On the Death on curing protein, the binder covers a mostly helical surface where leucine, isoleucine, valine and threonine side chains lie among charged ones. The binder is a 78-residue miniprotein that meets this surface mainly through helix 1, helix 3 and the following loop.

Target sequence: MLDPQDVVDIHDLIVETEGGLRGDHGLGAVEGALSRVINRITYMGMNDAYEIAAMYAVAIARGHVFNDANKRTALVSALTYLATQDITLPRSPQLEDVMVDVAQGHVEHAELADIFFSLAHLGDY

Starting binder: RKMSVPLLLRMFRLGLAIFIAEEAGRRPDPAVVAELAALESKLTPEQVQQFRDFLEYIPWDPDGDPGYEEAARRRARR

Backbone model:
């Protein structure tokens, strides 16, 4: 599981590399957004790694947690969680477009989880 | 063996420090280079590939982030 500080650290790395705006609505806002994700995972008994990763991505991309780089922070956070579960996704331009749709409310966590799963198994045919 | 979040973030910080220094025309800190090499030497080829895939996402398209564009417009307003 990712903790709030892990997400802040990811965001800060992205902003330093790309020159985006630093800052957030405070560590409390990050803790609040991630607590809702963790509580939902626990309450619903969610143990599917792709669904958990998608929940992180949606919460961060839509939560207005940071002043900048929310989509990239959301994506990298989800990929970090998948890596802790020994899941690797290939680099895909599709994910960048999908994260725009997530942030706009057009893609929900269940669909995002299916996309992650499909990309992880793309070479398995 | 699984890659932990602390390990991934440590490797991210080291790799980005090297990238930033090289983009600025500076030599990366030799201690940073040595530490990253040491961490990578303990990983499987699959784990090294996972790390490299993460680094590719960090220089993701800055023009595709609406929040970034709006913040840039606000800075330009006087």
């Amino acid at each position: 599981m990712l903790d709030p500080q892990d997400v802040v650290d990811i965001h800060d790395l992205i902003v330093e590399t790309e020159g985006g705006l630093r800052g957030d609505h405070g560590l409390g806002a990050v803790e609040g957004a991630l607590s809702r994700v963790i509580n939902r995972i626990t309450y619903m008994g969610m143990n599917d790694a792709y669904e958990i990763a998608a929940m992180y991505a949606v919460a961060i991309a839509r939560g207005h947690v940071f002043n900048d780089a929310n989509k990239r922070t959301a994506l990298v956070s989800a990929l970090t969680y998948l890596a802790t579960q020994d899941i690797t996704l290939p680099r895909s331009p599709q994910l960048e477009d999908v994260m725009v749709d997530v942030a706009q409310g057009h893609v929900e966590h269940a669909e995002l989880a299916d996309i992650f799963f499909s990309l992880a198994h793309l070479g398995d045919y | 063996r699984k890659m932990s979040v602390p390990l991934l973030l440590r490797m991210f910080r080291l790799g980005l420090a090297i990238f930033i220094a090289e983009e600025a025309g500076r030599r990366p800190d030799p201690a940073v280079v040595a530490e990253l090499a040491a961490l990578e030497s303990k990983l499987t080829p699959e784990q090294v590939q996972q790390f490299r895939d993460f680094l590719e996402y960090i220089p993701w398209d800055p023009d595709g982030d609406p929040g970034y564009e709006e913040a840039a417009r606000r800075r330009a307003r006087r």

All structures and binding effects here are computed, and only experiments could confirm them. Each mutant is made from and compared with the baseline, the best design so far.

## L8T + F12L

With L8T + F12L, predicted binding is essentially unchanged. In helix 1, Thr8 sits closer against the target's Thr80 than leucine does, while Leu12 gives up most of phenylalanine's packing against target Leu13 and Val76. The effects may offset each other.

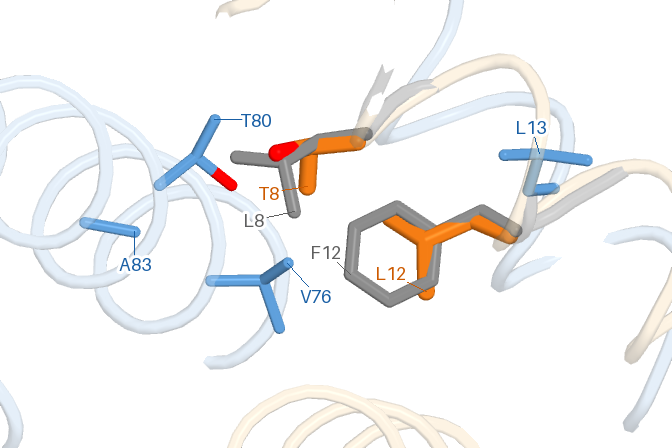
L8T + F12L near target Leu13, Val76, Thr80 and Ala83, with old side chains gray, new ones orange and target residues blue. Only one of the repeated predictions is pictured each time, with dashes for its possible hydrogen bonds; some don't hold up in repeat predictions, and the text doesn't count them.

## G64E + Y68F

G64E + Y68F is predicted to make little difference to binding. Loop position 64 only grazes the target with either residue. In helix 4, Phe68 loses tyrosine's packing and backbone hydrogen bond with target Asp68, which suggests that these contacts are dispensable.

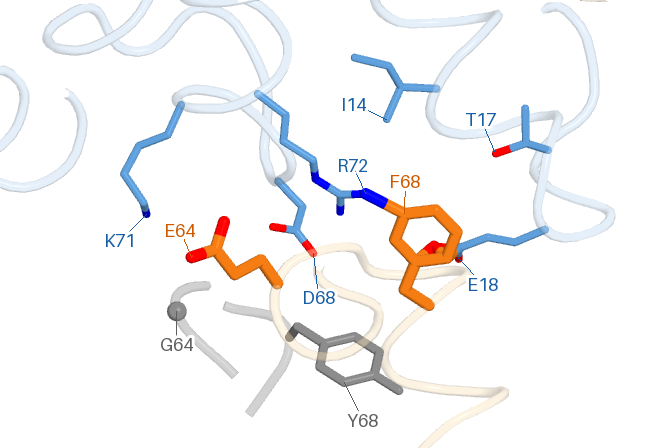
G64E + Y68F near target Glu18, Asp68, Lys71 and Arg72, with the old binder overlaid on the new pose.

## L8Q + P66E

Predicted binding stays about level with L8Q + P66E. Unlike leucine, Gln8 can hydrogen-bond to the backbone of target Thr80, while Glu66 in the loop hardly reaches the target. The binder's Tyr57 and Trp60 lose hydrogen bonding, perhaps cancelling any gain.

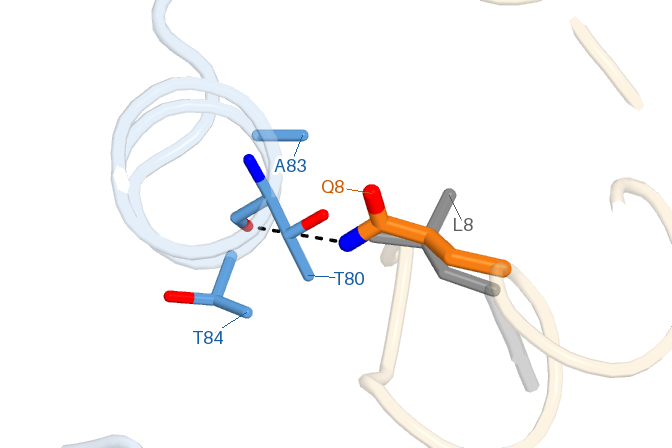
L8Q beside target Thr80, Ala83 and Thr84.

## P59V

P59V is predicted to strengthen binding and becomes the baseline. At the end of helix 3, proline only skims target Glu18, whereas valine rests against Thr17. The binder's neighboring Ile58 shifts from target Thr17 to Val76. Removing proline's backbone constraint may let the helix settle more favorably.

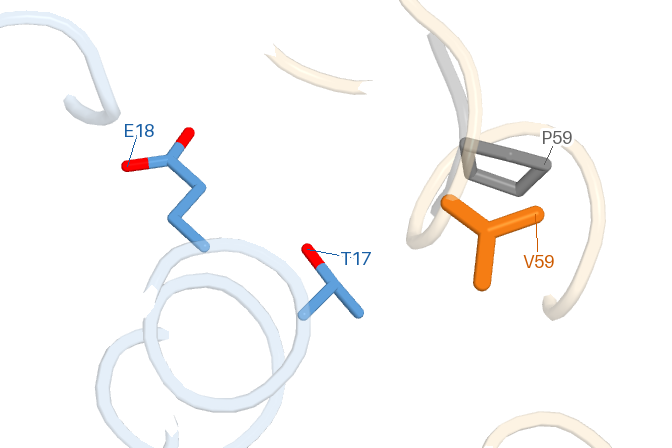
P59V beside target Thr17 and Glu18.

## D63E

D63E leaves predicted binding about the same. Asp63 has no stable partner, and the longer glutamate just brushes target Asp68 and Ala69, apparently too lightly to matter.

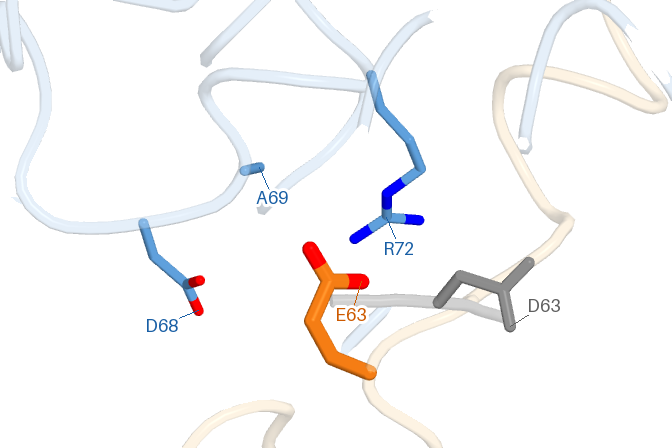
D63E near target Asp68, Ala69 and Arg72, with the old binder overlaid on the new pose.

## D65N

The D65N mutant shows little change in predicted binding. Although Asp65 forms a salt bridge with target Lys71 in the starting design, it has no lasting contact in this baseline, and neither does the neutral asparagine.

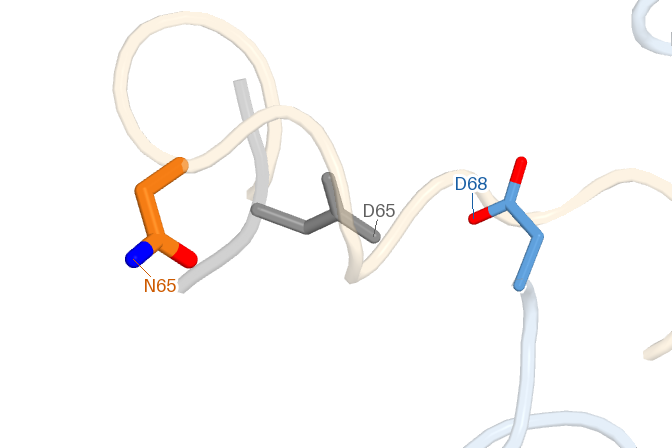
D65N near target Asp68.

## L8H + P62Y

L8H + P62Y is predicted to weaken binding. In the baseline, Leu8 lightly touches target Thr80 and Ala83, and Pro62 has no regular partner. The mutant cannot be placed reliably on the target, so contacts cannot explain the loss or assign it to either replacement.

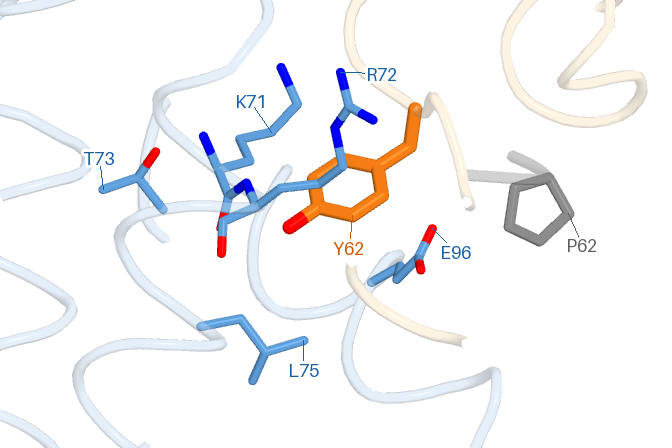
P62Y overlaid on the earlier design's pose, near target Lys71, Arg72, Leu75 and Glu96.

## R75E

For R75E, predicted binding is practically unchanged. Neither residue holds a target contact from this helix 4 position, which probably explains why reversing the charge is tolerated.

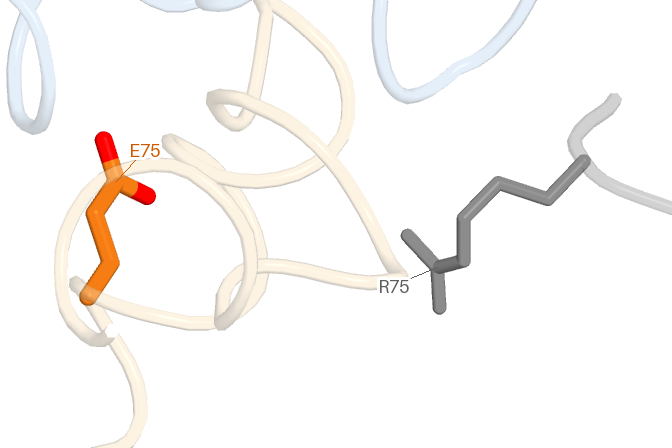
R75E, with the old binder overlaid on the new pose and no target residue close enough to draw.

## L16V

L16V is predicted to boost binding and is carried forward. Like leucine, valine lies against target Leu13 and Thr17. Elsewhere on helix 1, Leu9 gains packing with target Asp6 and Phe19 with Thr17, although Phe12 loses its hold on Leu13. The shorter side chain may allow its neighbors to seat better.

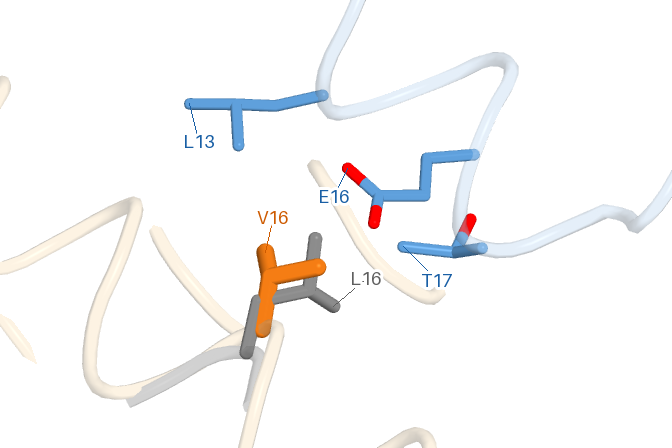
L16V beside target Leu13, Glu16 and Thr17.

## D61P

With D61P, predicted binding holds about steady, and the baseline stays. Proline leans against target Arg72, which aspartate only grazes. Possibly offsetting this, the binder's Phe54 and Trp60 lose packing with target Thr80 and Glu96, respectively.

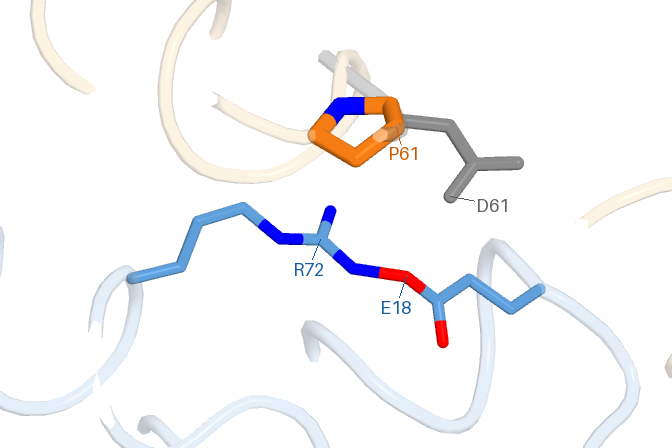
D61P near target Glu18 and Arg72.

## D53K

Predicted binding is reduced by D53K. Asp53 on helix 3 lies against target Arg91, whereas lysine finds no stable contact. Placing a positive charge beside arginine plausibly turns attraction into repulsion.

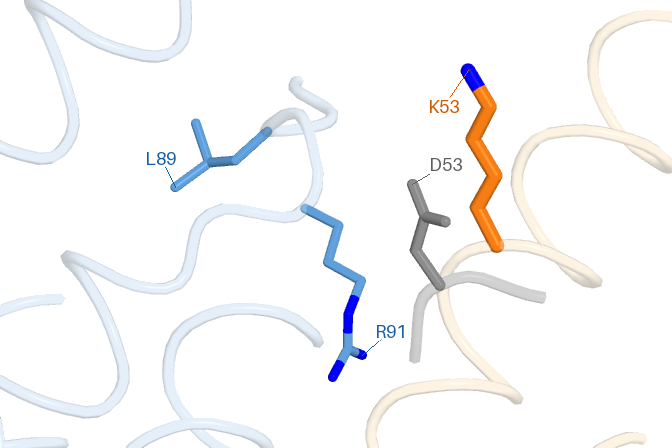
D53K near target Leu89 and Arg91.

## K2P + P62F

With K2P + P62F, predicted binding is improved, and both replacements enter the baseline. Where Lys2 only brushes target Thr84, Pro2 rests against Thr84 and Asp86. Phe62 reaches target Lys71, Arg72, Leu75 and Glu96, none of which Pro62 steadily touches. An aromatic ring can lie against both leucine and the carbon stems of charged residues, but either replacement could supply the gain.

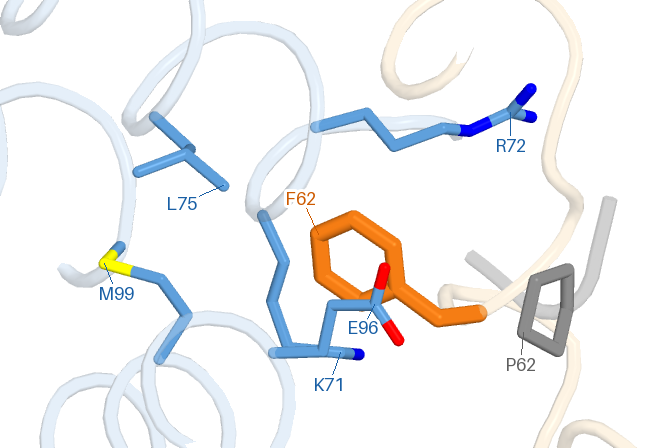
P62F among target Lys71, Arg72, Leu75, Glu96 and Met99.

## F54I

F54I is predicted to strengthen binding and is kept. On helix 3, isoleucine retains phenylalanine's packing with target Leu79 but not with Ala83. The binder's Ile58 gains contact with target Leu13, though some other contacts lapse. Less bulk may improve the fit of the surrounding hydrophobic residues.

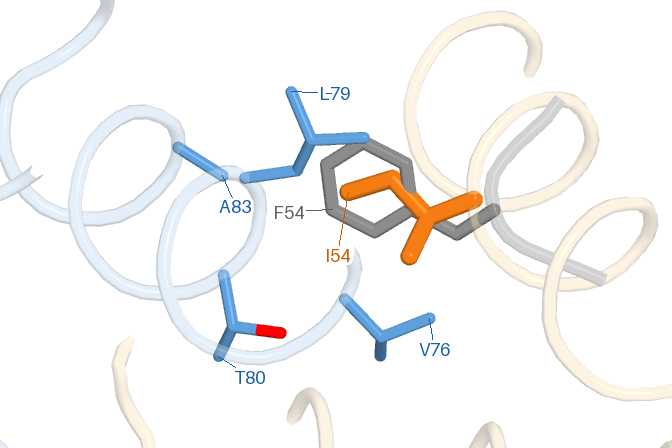
F54I near target Val76, Leu79, Thr80 and Ala83.

## F62R

F62R has little effect on predicted binding, so phenylalanine stays. Arginine trades the ring's packing for a backbone hydrogen bond with target Glu18, while the binder's Trp60 picks up target Glu96. The loop seems to have alternative arrangements of similar value.

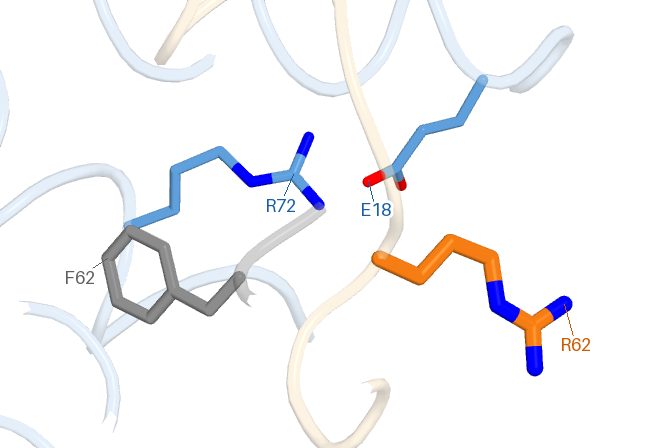
F62R near target Glu18 and Arg72, with the old binder overlaid on the new pose.

## D61P + D63P

D61P + D63P is predicted to boost binding, giving a new baseline. Pro61 sacrifices aspartate's salt bridge with target Arg72 but removes a negative charge near Glu18. Pro63 settles against target Glu96, which Asp63 only skims, and the binder's Tyr57 and Ile58 gain backbone hydrogen bonds to target Arg72.

A stiffer, less acidic loop may suit this region. D61P alone is neutral on an earlier baseline, which hints at a role for Pro63 or the combination without separating them.

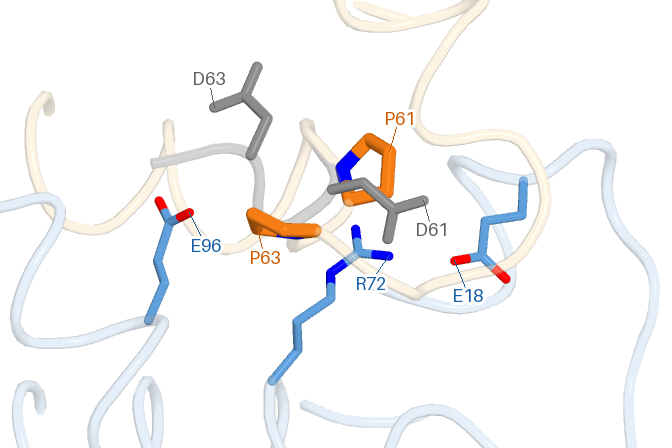
D61P + D63P near target Glu18, Arg72 and Glu96.

## V59L

V59L leaves predicted binding much as it is and is not kept. Leucine touches target Thr17 more lightly than valine does, so close packing from position 59 appears unnecessary. This fits the idea that the benefit of P59V comes from removing proline.

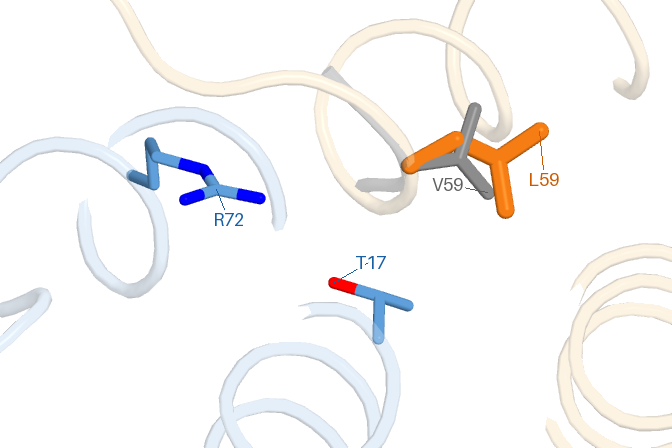
V59L near target Thr17 and Arg72.

## F12M + F19Y

F12M + F19Y is predicted to diminish binding sharply. Met12 presses against target Thr80, which Phe12 only grazes, and Tyr19 keeps phenylalanine's contact with target Thr17. Elsewhere, the binder's Ile20 and Ile58 lose packing with target Thr17 and Leu13, respectively, and its Tyr57 loses the backbone hydrogen bond to Arg72. The flexible methionine, the added hydroxyl or both may unsettle the two helices.

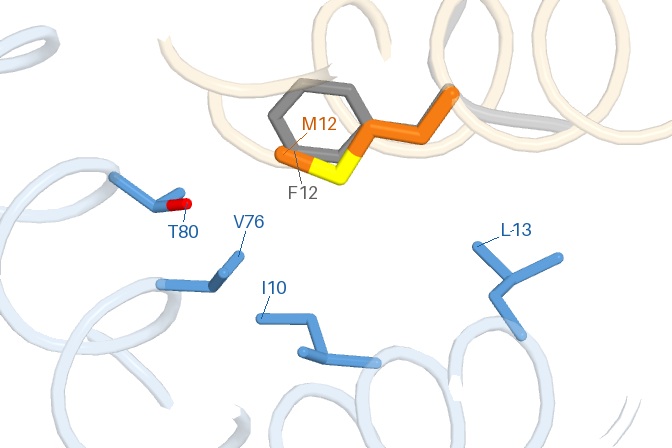
F12M near target Ile10, Leu13, Val76 and Thr80.

## What the predictions favor

The best design combines K2P + L16V + F54I + P59V + D61P + P62F + D63P, and its predicted binding is greatly improved over the start.

Final binder: RPMSVPLLLRMFRLGVAIFIAEEAGRRPDPAVVAELAALESKLTPEQVQQFRDILEYIVWPFPGDPGYEEAARRRARR

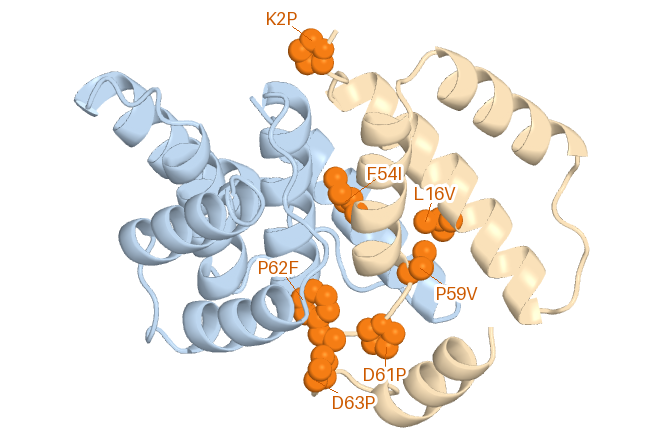
The final complex, with the target pale blue, the binder pale orange and side chains that differ from the start as orange spheres.

The predictions favor a hydrophobic face built from two helices. On helix 1, Val5, Leu9, Val16, Phe19 and Ile20 cover the target's Leu2, Ile10, Leu13 and Thr17. On helix 3, Ile54, Tyr57 and Ile58 cover its Leu75, Val76 and Leu79. Smaller branched side chains are preferred at binder positions 16 and 54, and valine or leucine over proline at 59.

Polar contacts border this face: the binder's Arg13 pairs with target Asp9, its Gln50 hydrogen-bonds to Thr88, and its Asp53 lies against Arg91. In the binder's loops, the predictions favor Pro2 together with Phe62, and Pro61 together with Pro63, although arginine serves about as well at 62. The replacements tried at 64, 65, 66, 68 and 75 make little difference.

The predictions argue against lysine at binder position 53, where aspartate complements the target's charge. They also disfavor L8H + P62Y and especially F12M + F19Y, so keeping phenylalanine at 12 and 19 is the cautious choice.